Fitting a nanobody to a BLUF domain-containing protein

A tyrosine on a strand of the target, a BLUF domain-containing protein from Sphingobacteriaceae, lies where the loops and framework of a nanobody binder converge. The site extends from it across neighbouring strands, loops and helices. All structures and binding outcomes here are computed, and none is measured.

Target sequence: MYFLIYTSYAKSTNEQMLSVLLVQAREKNKACGITGMLLYVRGTFIQLIEGEQAQVKSLYKVIQRDERHLAPVVLMEGEIAERFFSNWSMGYKSISAEQLASEESYKCLNSPSEENKHEIIQLFRILLNEHANYLPVENSFR

Starting binder, numbered sequentially along the chain: QVQLVETGGGLVQPGGSLRLSCTASGFSFKDYSSTWYRQAPGKQRELVAVIQADDGATNYTDSVRGRFTISRDNTKNMVYLQMNSLKPEDTAVYYCNVQLNFSWGQGTQVTVSS

Predicted starting complex, target first:
């Protein structure tokens, strides 16, 4: 099992654009056996995707060409024993900068390494365990 | 904690030019991708330009491509936005920022008017 975390800058994000993005991502992820979580913070996307290595790397090439964001940068990638978000074709959370900054491991995103890999992964788990803000976008898909 | 200061805004006629400057304390611009955003009256803040930390690659929103240039001076620890061929639609408060920093400075006002 393989994972990849990247960050990028949303080109222009409104509820309609985000709704279309999430529907497309969930459909593609189901077809490719990909799970993950997408965070949105003040115009920045931070996404974790996980699955078979070939599928994860292929998906990231598609993500790199997506015109809905700019300057995608891989923060971290590698092998994992098992999925972190097996129930989510694409979890979504819009969080405030204050919520993200209140987590001790947030700073690890700016200096990712093998030494802090588990702290970065725990950050995503902690944020997922809070009530996710699916309401405007998630309900639009249903 | 990161502090960002934008300068260089002002009143300029259509077709004119301005150069905005971004200074920061608490980090080095060479280590982080840097951005310019703008917010026009009654509109959402929008991304204008990005310069990547590693290779210095740049990217722009379509409305400014070919007119604006983002650049970085690592020796002065500064980021710039050169704005040429300014249009009334470019009137906004301009903000700089860096990768994964979510605090905003005061911004600098750019007004393009006859």
């Amino acid at each position: 099992m393989y994972f990849l975390i990247y960050t990028s800058y949303a080109k222009s994000t409104n509820e309609q654009m985000l709704s279309v993005l999430l529907v497309q991502a969930r459909e593609k992820n189901k077809a490719c056996g990909i799970t993950g979580m997408l965070l949105y913070v003040r115009g920045t996307f931070i996404q974790l995707i996980e699955g078979e290595q070939a599928q994860v790397k292929s998906l990231y090439k598609v993500i790199q060409r997506d015109e809905r964001h700019l300057a995608p940068v891989v923060l971290m990638e590698g092998e994992i024993a098992e999925r972190f978000f097996s129930n989510w074709s694409m979890g979504y959370k819009s969080i405030s900068a204050e919520q993200l900054a209140s987590e001790e491991s947030y700073k690890c995103l700016n200096s990712p390494s093998e030494e802090n890999k588990h702290e970065i992964i725990q950050l995503f788990r902690i944020l997922l365990n809070e009530h996710a803000n699916y309401l405007p976008v998630e309900n639009s898909f249903r | 904690q990161v502090q960002l200061v934008e300068t260089g805004g002002g009143l300029v006629q259509p077709g004119g030019s301005l150069r905005l400057s971004c200074t920061a304390s608490g980090f080095s611009f060479k280590d982080y991708s840097s951005t310019w955003y703008r917010q026009a009256p009654g509109k959402q803040r929008e991304l204008v330009a990005v310069i990547q930390a590693d290779d210095g690659a740049t990217n722009y929103t379509d409305s400014v491509r070919g007119r604006f240039t983002i650049s970085r001076d690592n020796t002065k620890n500064m980021v710039y936005l050169q704005m040429n061929s300014l249009k009334p639609e470019d009137t906004a408060v301009y903000y700089c920022n860096v990768q994964l920093n979510f605090s905003w400075g005061q911004g600098t006002q750019v007004t393009v008017s006859s």

That tyrosine is the target's Y9. Each trial makes one or more swaps in the parent, the best binder so far.

Trial 1 makes V98L and F102H in CDR3. The binder's V98 grazes target Y9, while F102 nestles among target V41, R42, T44, A97, L100 and Y106, with a backbone hydrogen bond to R42. Should the binder carry both swaps, its predicted affinity falls sharply. No reliable complex emerges. Histidine may be too polar for this largely hydrophobic pocket, though either swap could be responsible.

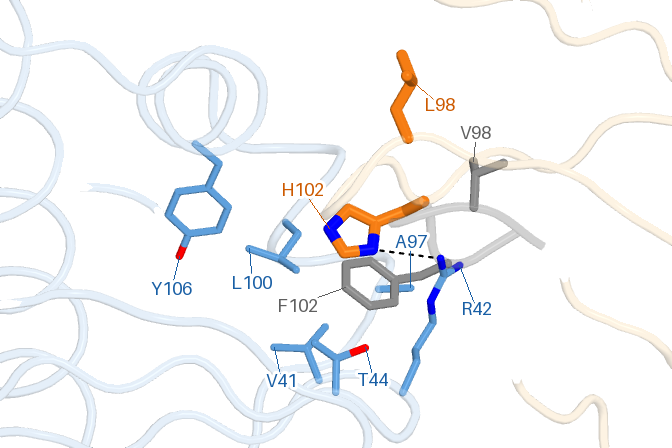
Binder swaps F102H and V98L, with old side chains gray, new ones orange, and target V41, R42, T44, A97, L100 and Y106 blue. Each close-up shows one of several predicted models, with close polar atoms joined by dashes; only those that persist from model to model count as bonds in the text.

Trial 2 pairs N59Y with F102N. The binder's N59, in CDR2, rests on target L70, and F102 fills the pocket. After these swaps, the binder is predicted to bind far more loosely. Its placement becomes uncertain. A small amide is plausibly a poor substitute for a phenyl ring, but the tyrosine's effect cannot be separated out.

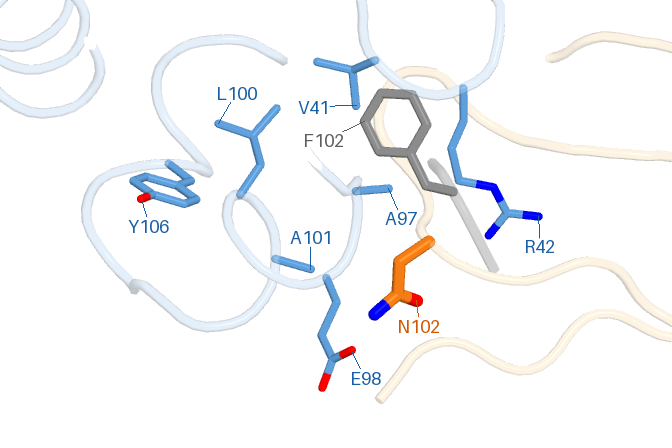
Binder swap F102N among target residues including V41, R42, A97 and Y106.

Trial 3 makes F102I alone, replacing the ring that lies against target V41 and Y106. Carrying it, the binder is greatly impaired in predicted binding relative to the parent. Again there is no trustworthy complex. Isoleucine is hydrophobic, so the pocket seems also to require the size or flat shape of phenylalanine.

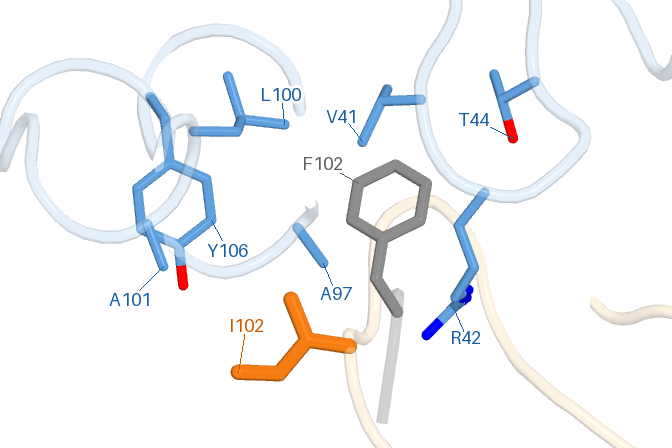
Binder swap F102I among target residues including V41, T44, L100 and Y106.

Trial 4 makes Q52N in CDR2, where the glutamine lies against target A71. Once it is introduced, the modelled interaction strengthens greatly, and this design becomes the parent. The shorter amide only brushes target A71, P72 and V73, but the binder's Q99 gains backbone and side-chain hydrogen bonds to target N110. Removing a methylene may let the binder settle so that CDR3 meets its partner better.

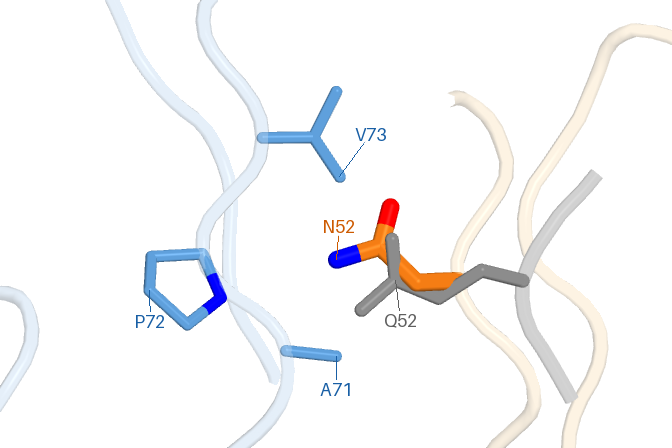
Binder swap Q52N beside target A71, P72 and V73.

Trial 5 makes Q99R in CDR3. The glutamine touches target T7 and hydrogen-bonds to Y9 and N110. With arginine there, the binder is expected to bind much less readily. No dependable arrangement is found, perhaps because a longer, charged group cannot fit the space and preserve the amide's bonding.

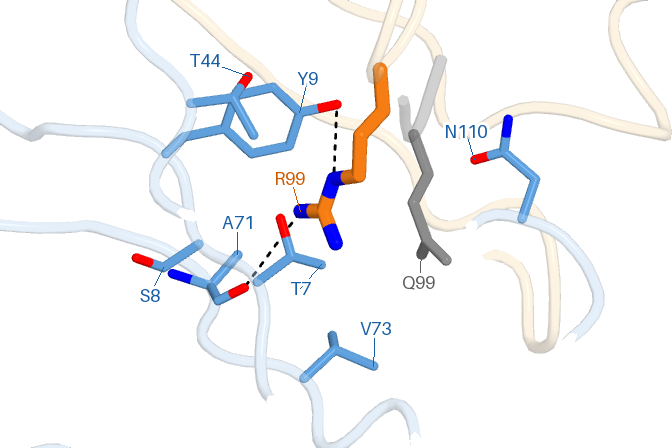
Binder swap Q99R with target residues including T7, Y9 and N110.

Trial 6 makes N59M, replacing the asparagine on target L70. Should the binder carry it, its computed affinity falls. Methionine reaches target A71 as well as L70, so wider contact is no guarantee of improvement. A long side chain may hinder close seating against this loop.

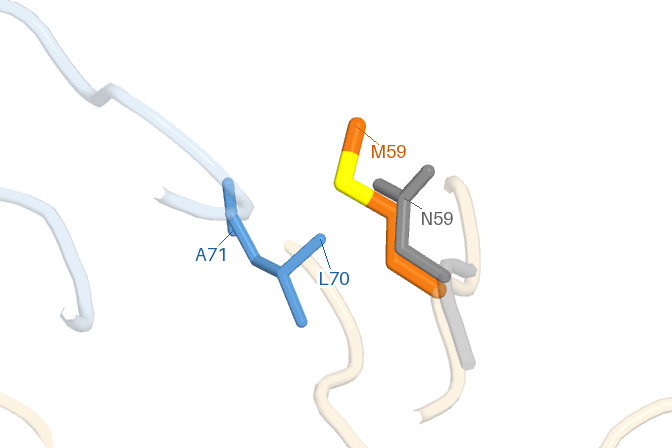
Binder swap N59M beside target L70 and A71.

Trial 7 makes N101K at a CDR3 position that skims target Y106. After the swap, the binder is predicted to bind more loosely. Lysine skims Y106 too, and binder N52 gains packing against target A71. However, binder Q99 loses its hydrogen bonds to target N110, as does binder Q44 its bond to target T13. The cost appears to come from shifts elsewhere in the interface.

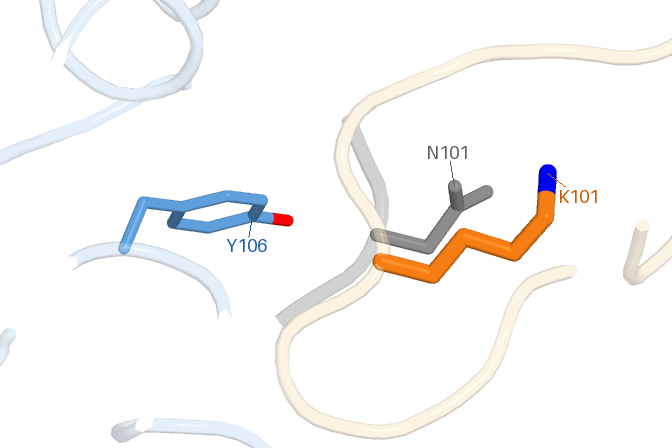
Binder swap N101K near target Y106.

Trial 8 makes N59S, again replacing the asparagine against target L70. Carrying serine, the binder is improved in predicted binding, and the parent now holds Q52N and N59S. Serine keeps the same partner, so the contacts do not explain the gain. Alongside the methionine result, it suggests that a small side chain sits more comfortably here.

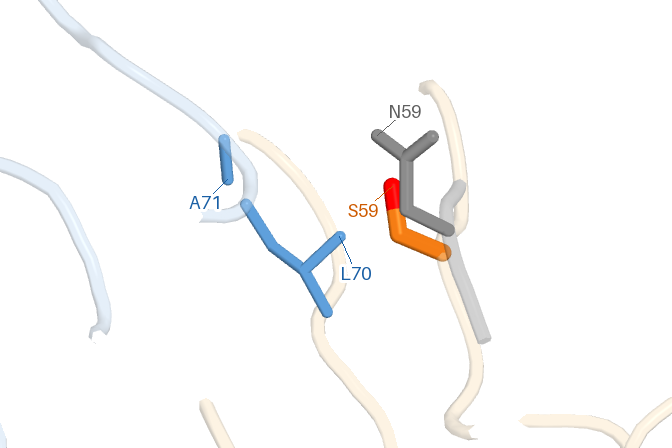
Binder swap N59S beside target L70 and A71.

Trial 9 makes V98Y, where the valine has only glancing contact with target Y9. Once it is introduced, the modelled interaction persists about unaltered, and the parent stays. The tyrosine lightly touches target Y9 and N110, and binder Q99 picks up a backbone hydrogen bond to Y9. Position 98 seems too peripheral for the added ring to matter much.

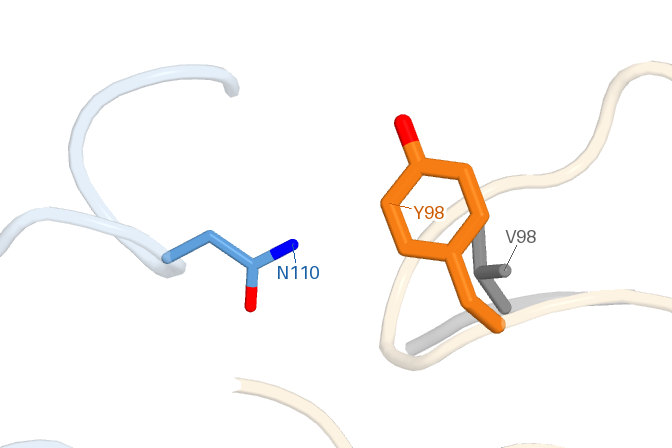
Binder swap V98Y near target N110.

Trial 10 combines A53G and T58A in CDR2. The binder's A53 grazes target V73, and T58 has no lasting contact with the target. With both swaps, the binder is expected to bind more readily, and it becomes the parent. Neither position changes its contacts, but binder N52 now packs against target A71. Smaller residues may let the loop adjust, though neither swap can be credited alone.

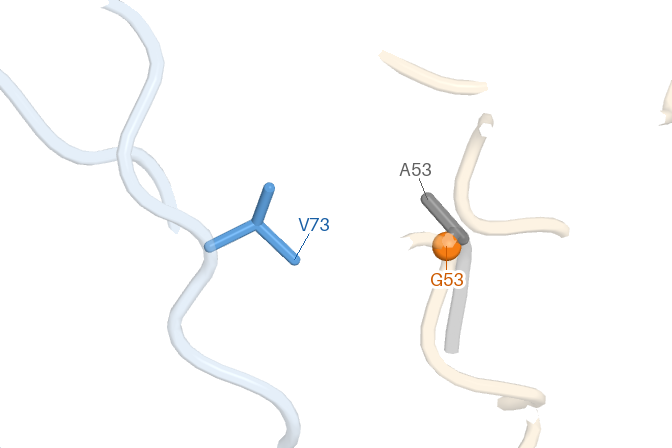
Binder swap A53G near target V73.

Trial 11 combines F27E and S59A. The binder's F27, in CDR1, brushes target N110, and S59 rests on target L70. Should the binder carry both, its predicted affinity holds roughly steady, so the parent is retained. Glutamate makes no stable contact, while alanine still meets L70. Unless the effects cancel, position 27 matters little and position 59 needs smallness more than a hydroxyl.

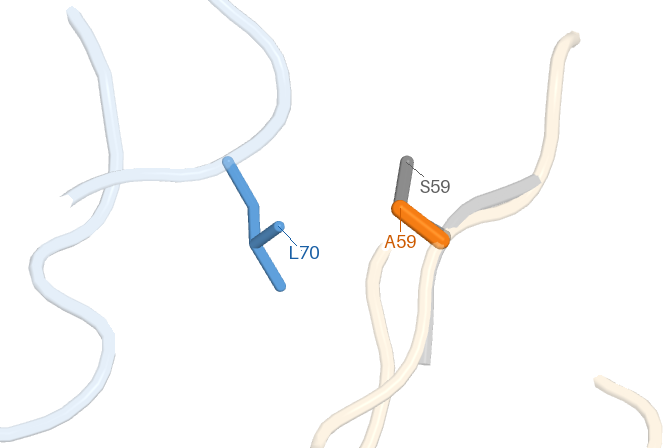
Binder swap S59A beside target L70.

Trial 12 makes Q99I, replacing the glutamine that touches target T7 and hydrogen-bonds to N110. After the swap, the binder is predicted to bind far more loosely. Isoleucine contacts target T7 and V73, but the bonds to N110 vanish. The binder's S33, N52 and L100 also lose their packing against target Y9, A71 and N110, respectively. The amide probably anchors the surrounding interface in a way that a hydrocarbon cannot.

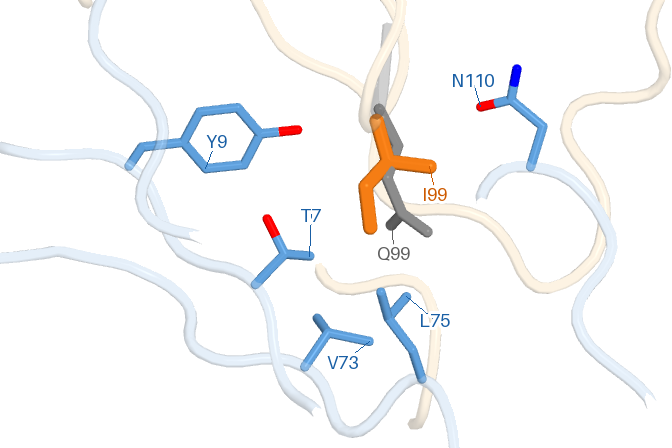
Binder swap Q99I with target T7, Y9, V73, L75 and N110.

Trial 13 combines S33V and N52L. The binder's S33, in CDR1, lies on target Y9, while N52 meets target A71 and hydrogen-bonds to the backbone of P72. Carrying both, the binder is impaired in predicted binding relative to the parent. Valine adds contact with target V73, and leucine keeps A71 but loses the hydrogen bond. Binder Y32 loses its bond to the backbone of target N110, and binder D54 and Q99 no longer pack against target V73 and T7. Lost polar anchoring is a plausible cause, although the swaps are not tested separately.

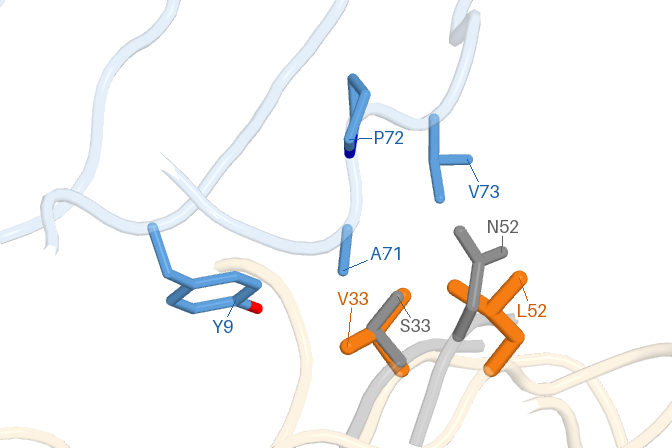
Binder swaps S33V and N52L with target Y9, A71, P72 and V73.

Trial 14 combines V50K and F102H. The binder's V50, in CDR2, sits against target Y9, L70 and A71, and F102 occupies its pocket. Once both are introduced, the modelled interaction weakens severely, leaving no credible placement. Each swap puts a polar or charged group into hydrophobic surroundings, so either could be at fault.

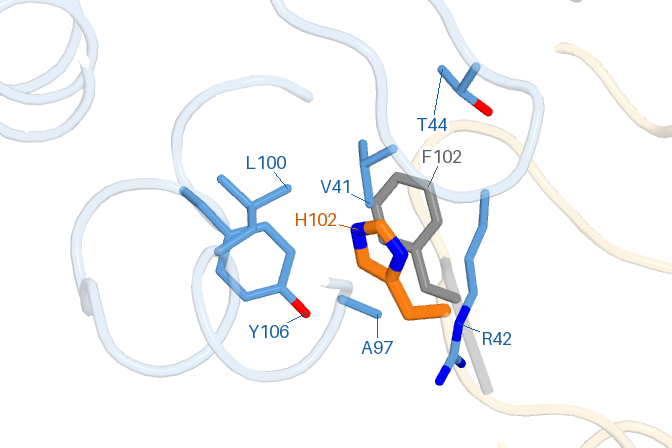
Binder swap F102H, overlaid on the parent's pose, with target residues including V41, R42, A97 and L100.

Trial 15 combines S33G and F102L, changing the serine on target Y9 and the ring in the pocket. With these swaps, the binder is expected to bind much less readily. Glycine hardly reaches Y9. Leucine keeps the backbone bond to target R42 and touches A97, L100, A101 and Y106, but no longer packs against V41, R42 or T44. Elsewhere, binder W104 gains contact with target R42, binder Q99 trades packing for a hydrogen bond at target T7, and binder N52 and D54 lose packing. Leucine seems to fill only part of the pocket, though the glycine may share the blame.

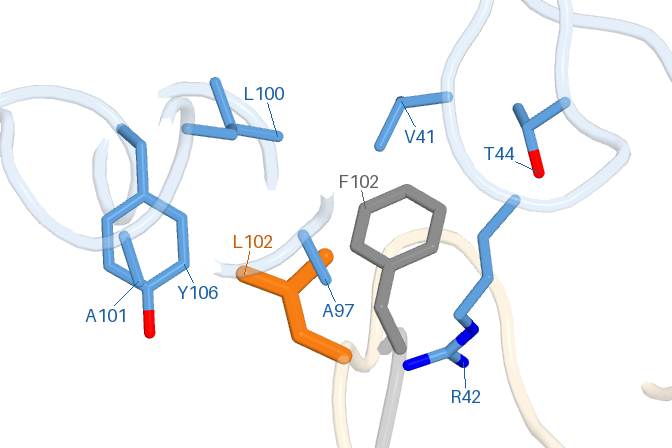
Binder swap F102L among target residues including V41, T44, A97 and A101.

Trial 16 makes F102G, removing the side chain that meets target V41, R42, T44, A97 and L100. Should the binder carry it, its predicted affinity falls steeply. No convincing complex forms. Glycine can still make backbone hydrogen bonds, so the loss probably reflects an empty pocket and perhaps a floppier loop.

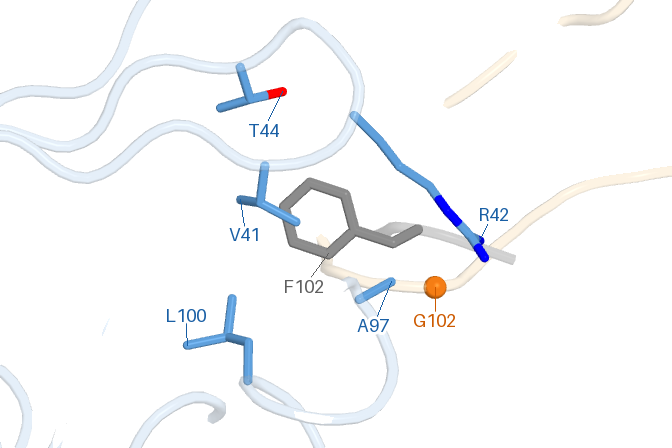
Binder swap F102G, overlaid on the parent's pose, with target V41, R42, T44, A97 and L100.

Trial 17 makes T35I in CDR1, where threonine presses against target Y9. After the swap, the binder is predicted to bind more loosely, and the parent stands. Isoleucine still meets Y9, so the contacts leave the loss unexplained. Extra bulk or the missing hydroxyl may be responsible.

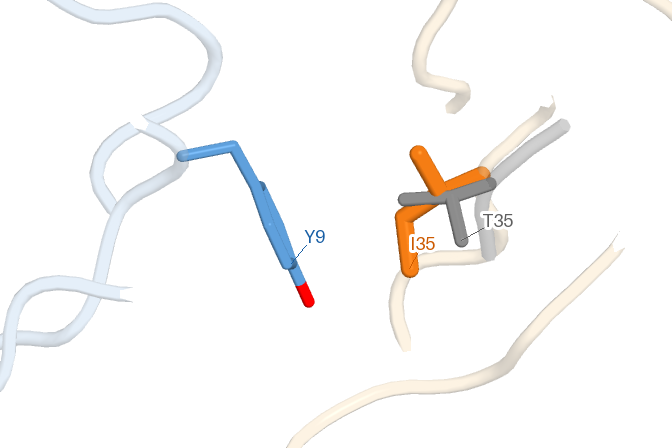
Binder swap T35I beside target Y9.

The best design carries Q52N, A53G, T58A and N59S. Its interface is confidently modelled, and its predicted binding is far better than that of the starting binder.

Final binder: QVQLVETGGGLVQPGGSLRLSCTASGFSFKDYSSTWYRQAPGKQRELVAVINGDDGAASYTDSVRGRFTISRDNTKNMVYLQMNSLKPEDTAVYYCNVQLNFSWGQGTQVTVSS

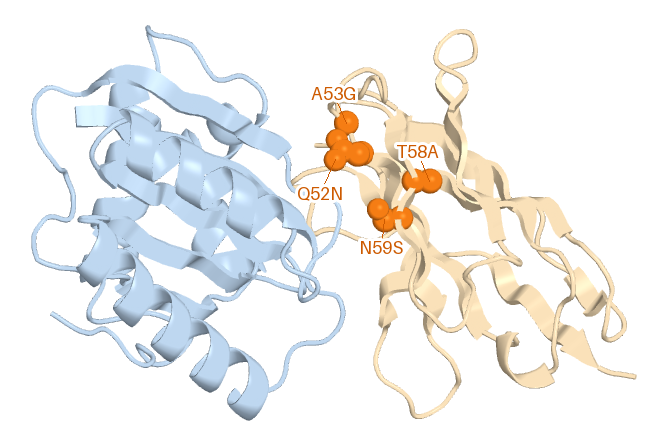
The final complex, with the target pale blue, the binder pale orange and the side chains that differ from the start as orange spheres.

Against this target, the predictions favor a CDR3 with phenylalanine at 102 for the pocket around target V41, T44 and A97, and glutamine at 99 to hydrogen-bond with target N110. The binder's L100, never varied, adds packing against target I46, L75, L109 and N110. In CDR2 they favor compact residues along the target's stretch from L70 to V73: asparagine at 52, serine or probably alanine at 59, and glycine at 53 together with alanine at 58. Around target Y9, they favor keeping the binder's modestly sized S33, T35 and V50. They argue against replacing the ring at 102 or the amide at 99, placing lysine at 101, and adding bulk at 35 or 59.